# Editing an antibody Fv against a DUF4276 family protein

A glycine near the end of a helix is the most distinctive residue of this site, since its lack of a side chain leaves the backbone open to approach. Around it lie small hydrophobic residues, prolines and several acidic groups. The target is a DUF4276 family protein from Pseudomonadota, possibly just one domain of it.

Target: MIRLGISVEGATEREFVTRVLAPVLAQNQVFASPIDMRGRVSLERIDKELSKLMAMFDHVTTFYDFYGFHKRPPGDVYALEDAINGLVPEDKRHRFTPYVQQYEFEALVLAVPGHA

Starting Fv: VH: DVQLQESGPSLVKPSQTLSLTCSVTGDSISKGYWSWIRKFPGNRLEYMGYVKNDRDTYYNPSLKSRISITRDTSKNQYYLDLNSVTTEDTATYYCANGNLQYWGQGTLVTVSA VL: DIVLTQSPATLSVTPGNSVSLSCRASQSVFGYLHWYQQKSHESPRLLIKYVRSRNSGIPSRFRGRGRGTRFRLSINSVETEDFGMYFCQQSYDDQYTFGGGTKLEIK

Computed backbone of the complex, before any changes:
Amino acid sequence: MIRLGISVEGATEREFVTRVLAPVLAQNQVFASPIDMRGRVSLERIDKELSKLMAMFDHVTTFYDFYGFHKRPPGDVYALEDAINGLVPEDKRHRFTPYVQQYEFEALVLAVPGHA
Amino acid sequence: DVQLQESGPSLVKPSQTLSLTCSVTGDSISKGYWSWIRKFPGNRLEYMGYVKNDRDTYYNPSLKSRISITRDTSKNQYYLDLNSVTTEDTATYYCANGNLQYWGQGTLVTVSA
Amino acid sequence: DIVLTQSPATLSVTPGNSVSLSCRASQSVFGYLHWYQQKSHESPRLLIKYVRSRNSGIPSRFRGRGRGTRFRLSINSVETEDFGMYFCQQSYDDQYTFGGGTKLEIK
Repeated sequence: MIRLGISVEGATEREFVTRVLAPVLAQNQVFASPIDMRGRVSLERIDKELSKLMAMFDHVTTFYDFYGFHKRPPGDVYALEDAINGLVPEDKRHRFTPYVQQYEFEALVLAVPGHA
Repeated sequence: DVQLQESGPSLVKPSQTLSLTCSVTGDSISKGYWSWIRKFPGNRLEYMGYVKNDRDTYYNPSLKSRISITRDTSKNQYYLDLNSVTTEDTATYYCANGNLQYWGQGTLVTVSA
Repeated sequence: DIVLTQSPATLSVTPGNSVSLSCRASQSVFGYLHWYQQKSHESPRLLIKYVRSRNSGIPSRFRGRGRGTRFRLSINSVETEDFGMYFCQQSYDDQYTFGGGTKLEIK
């Protein structure tokens, strides 16, 4: 059993995690909890909050929107994920996996069979 | 195995245009962005700019009125044009991919009367 | 503009000893800080990307650390092939600024 924190930007993403991702992950003994950042994220906000999130869970991932990212530096989505990884101390990196999505949230929901 | 190779003149007269070619093998330049960097005598590196596509370029503000970076995806090549050069443009010029992981061997361009 | 200041300008070390190179940014670059090695007559070689991630093929004796405006590159047990120039570089903005470099030389 793994306690997974998923940092999200708002209620829509929180509902997606709760209703779509969490049931699927639970089939594999992963207990996912969405953590709502309440608005668009920036590197400054992530930098301030990430250590607190990592103290609460066995593993932490993110679900942030690439195109809505506040004060987003140049580069592609992979550069941004790598930079977010760079905010985590080396001794904690194995417990953190950033994910930044490029597609509309609704497109991902429509791609999952049986969603409601 | 991405490989980049610079080509062009090694000597350019002041006021002329410096034109260099970067030939890329092992990857398509139609994806990602592609960079030019130069190293001055005295070991100072300067990022000159990139091309991603015809509408998505970046030029270092110190060079903006003089620099153009273009590409030809059919030849898998991209190009540097630097107008109105002076002796202060003498440097080793490198091409590199967008995250600066793969670099060409570099070509020394001397600007001299 | 973001300015990267490297210190020291020259660092002399006996092989087998460890060193630490400093890079200071004029403003926060968060995780967008990278390290390069350049030996005489060679192109720059990416060592560390995004503060602490070693590039493929880079020995584990190279380690990056830091946050915000202050970064360091450590080389544990320096080997003779490690001598040369070291540059930090930021990609937080499109200027992709390089530091002035640190020369690592044999003592």

All structures and binding outcomes here came from computer prediction, with nothing measured at the bench. Binder residues carry H: or L: for the heavy or light chain, and target residues have no prefix. Numbering is sequential along each chain, not a standard antibody scheme.

The starting design, the first running best, met the target through its light chain. Alongside the CDR contacts, framework residues L:R63 and L:R67 formed salt bridges with E90 and D47, respectively.

## 1. L:F30L and L:Y92D

In CDR-L1, L:F30 lay against L43, E44, D47 and L87, while L:Y92 in CDR-L3 rested on L43 and P73. The variant ranked far worse and was dropped. It produced no reliable pose. Removing both rings probably left L43 poorly covered, though the loss could not be assigned to either edit.

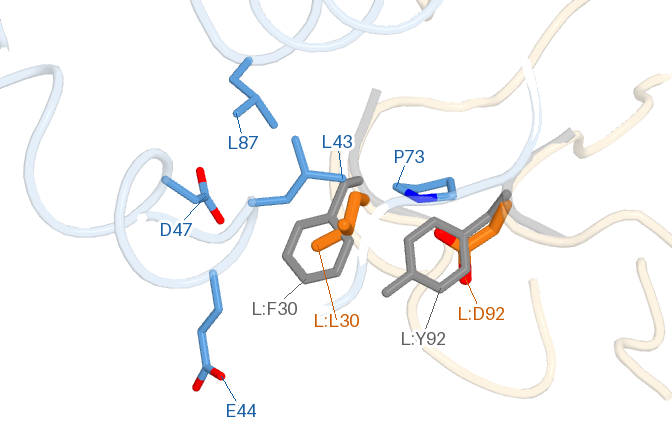
L:F30L and L:Y92D overlaid on the earlier pose near L43, E44, D47, P73 and L87, with old side chains gray, new ones orange and target residues blue. The close-ups each come from a single predicted structure, whose polar contacts are dashed; a bond that most other predictions lack is treated as absent in the text.

## 2. L:D94N

L:D94, in CDR-L3, sat against P74. Swapping its carboxylate for an amide was predicted to improve binding, and this variant became the running best. The asparagine only grazed P74, so added contact did not explain the gain. Shedding a negative charge may have suited a site already rich in acids.

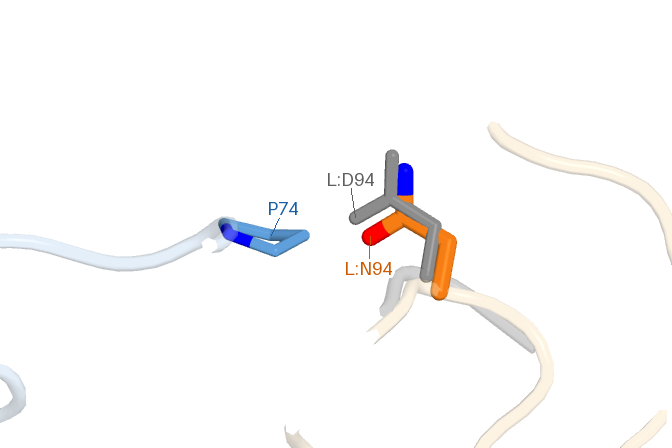
L:D94N beside P74.

## 3. L:R52W and L:Y92N

L:R52, in CDR-L2, hydrogen-bonded to the backbone of G86 and V88 and touched P89, E90 and R93. L:Y92 still covered L43 and P73. This pair ranked better, and both edits were carried forward.

L:W52 lay across N85, G86, E90 and R93 and kept a hydrogen bond to the V88 backbone. L:N92 just brushed L43, P73 and P74. An indole plausibly suited the open surface at G86, offering a flat face and an NH donor while removing a positive charge near R93. Neither edit was tested alone, but the tyrosine at L:92 was evidently dispensable here.

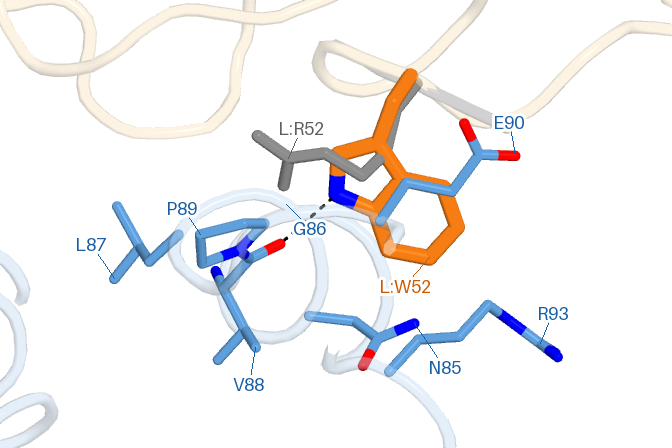
L:R52W with the target stretch from N85 to E90, and R93.

## 4. L:F30H and L:Y32F

L:F30 contacted L43, E44 and D47, and its CDR-L1 neighbor L:Y32 contacted L43, P73 and A83. Computed binding went down sharply, so the running best stood. No dependable pose emerged. The smaller, more polar histidine may have covered L43 poorly, or the hydroxyl of L:Y32 may have mattered more than its packing contacts suggested.

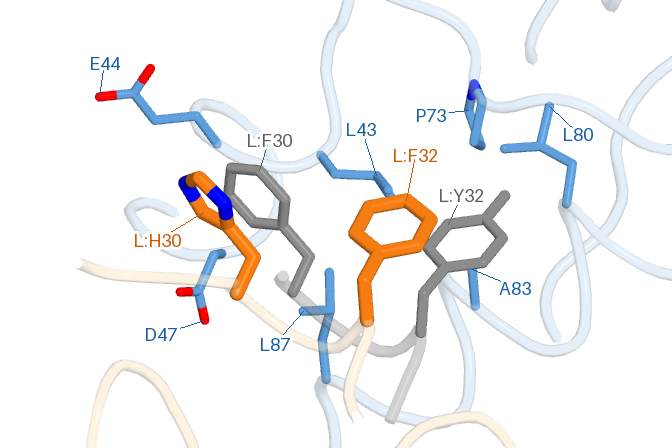
L:F30H and L:Y32F among L43, E44, D47, P73, L80, A83 and L87.

## 5. L:F30Y and L:Q95P

L:F30 again started against L43, E44 and D47, whereas L:Q95 in CDR-L3 had no lasting target contact. The combination was computed to be favorable and became the running best.

L:Y30 kept the same partners, L:P95 stayed off the target, and L:Y32 picked up contact with L80. Tyrosine preserves the six-membered ring and adds a hydroxyl, which may suit a patch mixing leucine with acids. Proline, common at this position in kappa chains, could equally have helped by steadying the loop.

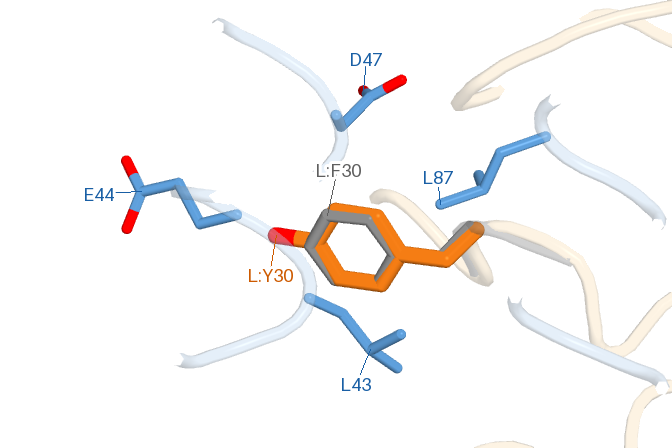
L:F30Y next to L43, E44, D47 and L87.

## 6. L:G31D and L:D93L

L:G31 in CDR-L1 lightly touched A83 and L87, and L:D93 in CDR-L3 skimmed P74. These edits were predicted to impair binding severely and were discarded. The complex had no trustworthy pose. Glycine may have let CDR-L1 approach the helix closely, leaving little room for aspartate, although the leucine could also have contributed.

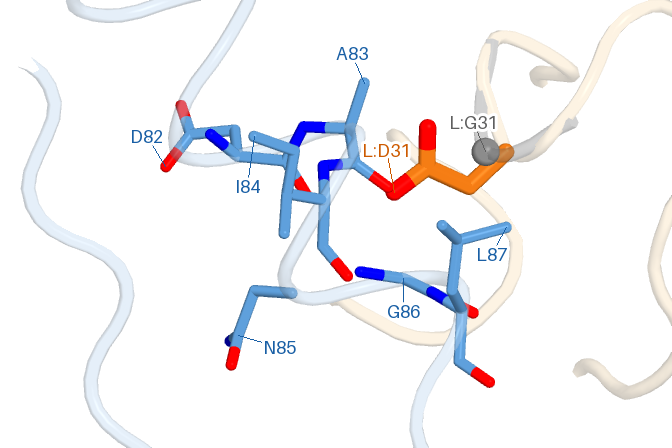
L:G31D overlaid on the earlier pose, beside the target stretch from D82 to L87.

## 7. L:G31L and L:N92V

L:G31 sat just within reach of A83 and L87, as L:N92 did of L43, P73 and P74. The variant ranked far below the running best and was not kept. Again no pose was reliable. Failure with both an acidic and a hydrophobic residue at L:31 suggested a lack of space, but each had come with a second edit.

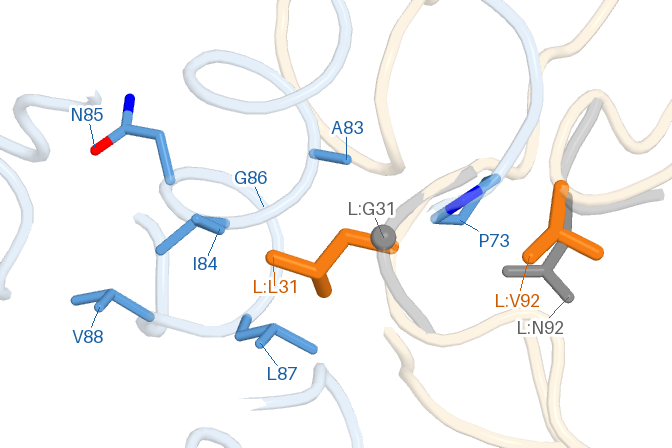
L:G31L and L:N92V overlaid on the earlier pose, with P73 and the stretch from A83 to V88.

## 8. L:Y50I and L:N92V

L:Y50, in CDR-L2, lay on A79, D82 and A83, while L:N92 made only glancing contact around L43, P73 and P74. The pair was computed to be strongly unfavorable and was set aside. No convincing pose formed. Alanines leave a shallow helix face that a ring probably covers better than a branched side chain. However, L:N92V was shared with the previous variant and remained a suspect too.

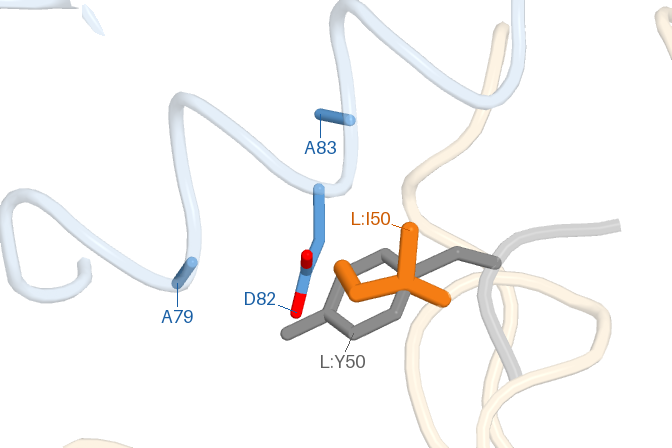
L:Y50I facing A79, D82 and A83.

## 9. L:Y50V and L:S91M

L:Y50 covered that same helix face, and L:S91 in CDR-L3 grazed P73 and P74. Computed binding fell steeply, leaving the running best unchanged. The pose was again unresolved. This strengthened the case for a ring at L:50, although methionine might also have crowded the prolines.

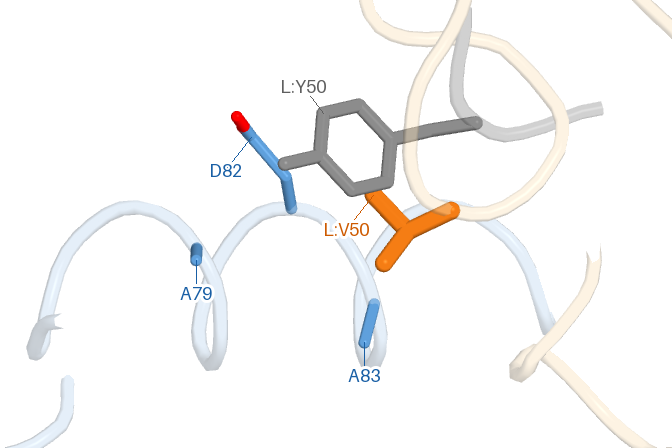
L:Y50V facing A79, D82 and A83.

## 10. H:G98S and L:L33F

Neither H:G98 in CDR-H3 nor L:L33 in CDR-L1 had a persistent contact with the target. The variant ranked better and took over as the running best. The new residues stayed off the target too, so contacts did not explain the gain. One or both may have adjusted the packing that supports the binding loops.

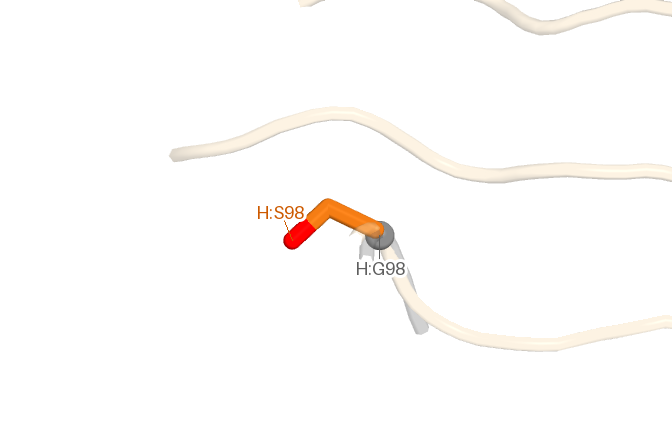
H:G98S, with no target residue close enough to be drawn.

## 11. L:V51I and L:N94S

L:V51, in CDR-L2, packed against G86, and L:N94 brushed P74. Together these edits were predicted to impair binding, and neither was kept. L:I51 made only faint contact with G86, while L:S94 skimmed P74 much as before. The longer isoleucine may have fitted less neatly against the helix, though the serine could not be cleared.

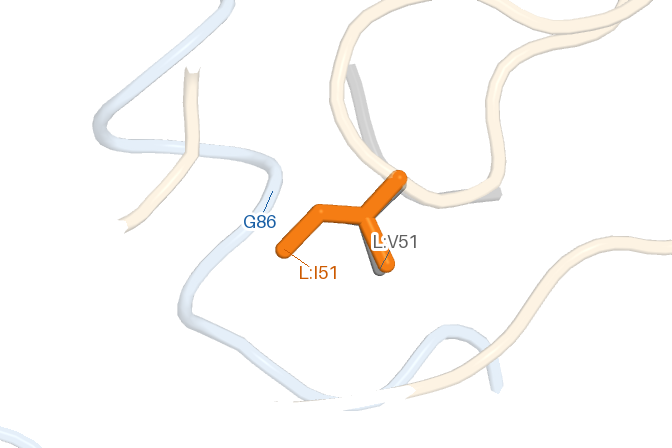
L:V51I beside G86.

## 12. L:Y50F and L:D93T

L:Y50 rested on A79, D82 and A83, with L:D93 at the fringe of P74. Computed binding was essentially unchanged, and the running best was retained. L:F50 held the same partners, and L:T93 still only grazed P74. Set beside the isoleucine and valine variants, this suggested that the ring at L:50 mattered more than its hydroxyl.

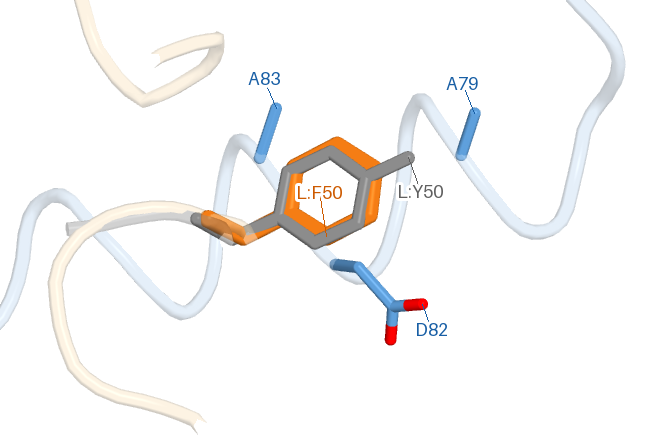
L:Y50F against A79, D82 and A83.

## 13. L:W52E

L:W52 spanned N85, G86, E90 and R93 and hydrogen-bonded to the V88 backbone. This single edit was computed to be highly unfavorable and was rejected. No credible pose remained. Glutamate lacks both the broad face and the side-chain donor, and its charge was probably unwelcome near E90 and the backbone carbonyls, despite the nearby R93.

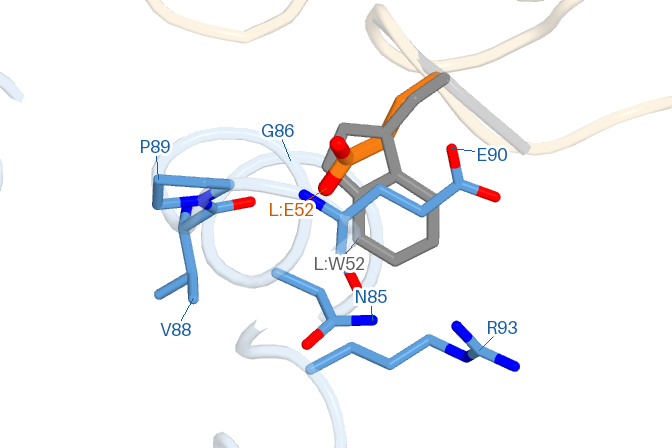
L:W52E overlaid on the earlier pose near N85, G86, V88, P89, E90 and R93.

## 14. L:W52H and L:Y96W

L:W52 had the same footprint from N85 to R93, and L:Y96 in CDR-L3 packed against P74. The variant ranked much worse, so neither edit went forward.

L:H52 hydrogen-bonded to the G86 backbone and touched G86 and R93, but lost N85, V88 and E90. L:W96 kept only a light touch on P74. Both contacts had thinned, so either could have been responsible. Histidine may have been too short to span a stretch that arginine and tryptophan both covered.

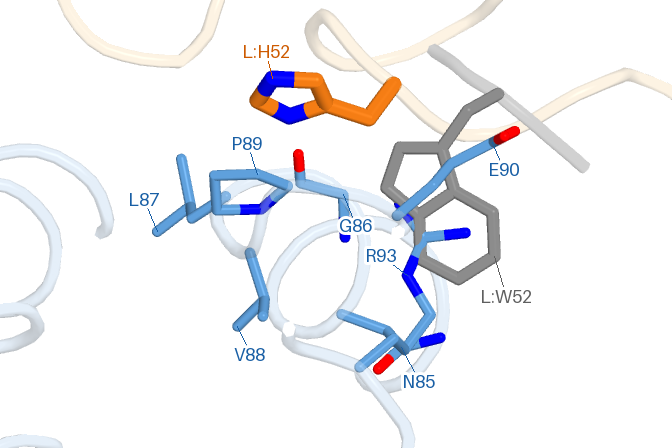
L:W52H with the target stretch from N85 to E90, and R93.

## 15. L:S91H and L:D93G

L:S91 lightly touched P73 and P74, and L:D93 lightly touched P74. Computed binding dropped a long way, and the running best stayed. L:H91 grazed only P73, while L:G93 had no steady contact. Such small contact changes hardly explained the loss. Bulk at L:91, as with the earlier methionine, or flexibility at L:93 may have disturbed CDR-L3.

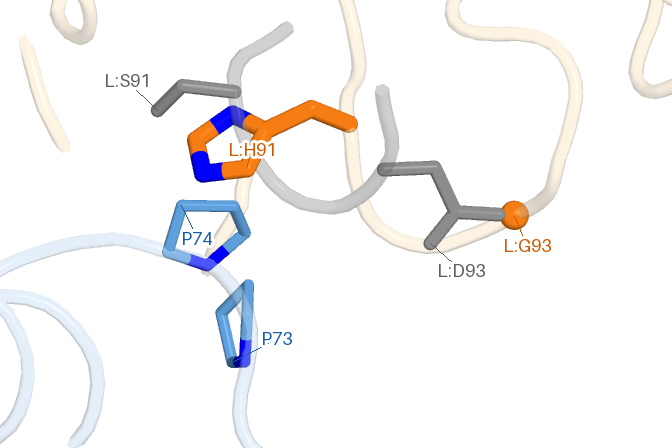
L:S91H and L:D93G near P73 and P74.

## 16. L:G31Y and L:Y32D

L:G31 skirted A83 and L87, while L:Y32 sat among L43, P73, A79, L80 and A83. The pair was predicted to impair binding greatly and was dropped. It gave no reliable pose. The edits probably added bulk where space was short and put a charge into a hydrophobic patch.

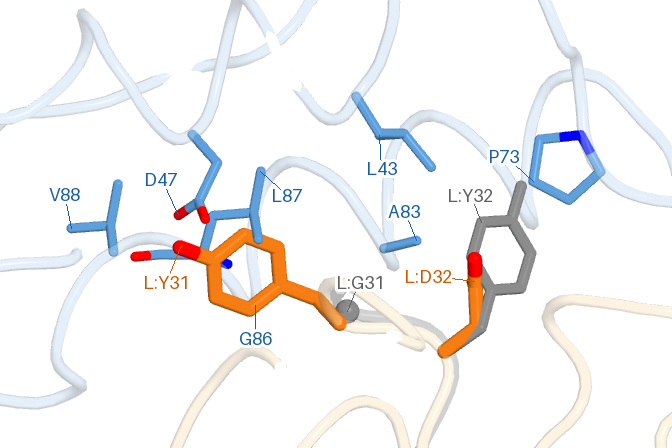
L:G31Y and L:Y32D overlaid on the earlier pose near L43, D47, P73, A83, G86, L87 and V88.

## The overall best design

Variant 10 was the overall best, ranking far better than the start with a confidently predicted interface. It carried L:F30Y, L:L33F, L:R52W, L:Y92N, L:D94N, L:Q95P and H:G98S.

Final Fv: VH: DVQLQESGPSLVKPSQTLSLTCSVTGDSISKGYWSWIRKFPGNRLEYMGYVKNDRDTYYNPSLKSRISITRDTSKNQYYLDLNSVTTEDTATYYCANSNLQYWGQGTLVTVSA VL: DIVLTQSPATLSVTPGNSVSLSCRASQSVYGYFHWYQQKSHESPRLLIKYVWSRNSGIPSRFRGRGRGTRFRLSINSVETEDFGMYFCQQSNDNPYTFGGGTKLEIK

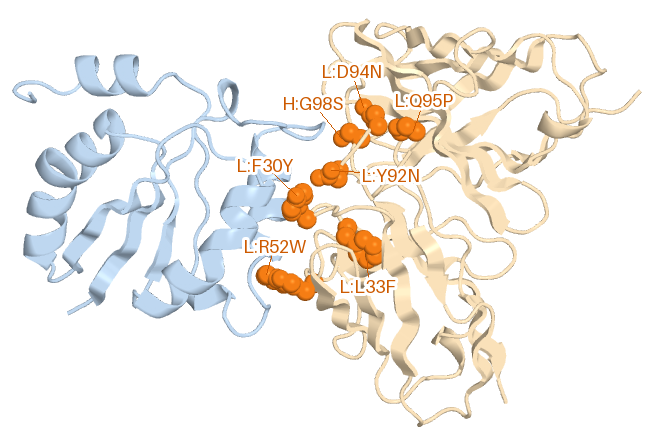
The final complex, with the target pale blue, the binder pale orange and side chains that differ from the start as orange spheres.

## What this target wants from a binder

The predictions favored light-chain aromatics spread over a shallow surface. They supported tyrosine or phenylalanine at L:30 against L43, E44 and D47, tyrosine at L:32 in the patch around P73 and L80, and either ring at L:50 over A79, D82 and A83. At L:52, the best design had tryptophan covering G86 and hydrogen-bonding to the V88 backbone.

Around that core, it kept glycine at L:31, valine at L:51 against G86, serine at L:91, neutral asparagine at L:94 and tyrosine at L:96 on P74. L:R63 and L:R67 paired with E90 and D47, though neither was ever edited.

The predictions argued against replacing the core rings with aliphatic residues, histidine or acids, against adding bulk at L:31 or L:91, and against valine at L:92. Most of those warnings rested on paired edits. The firmest, because it was isolated, was to avoid glutamate at L:52.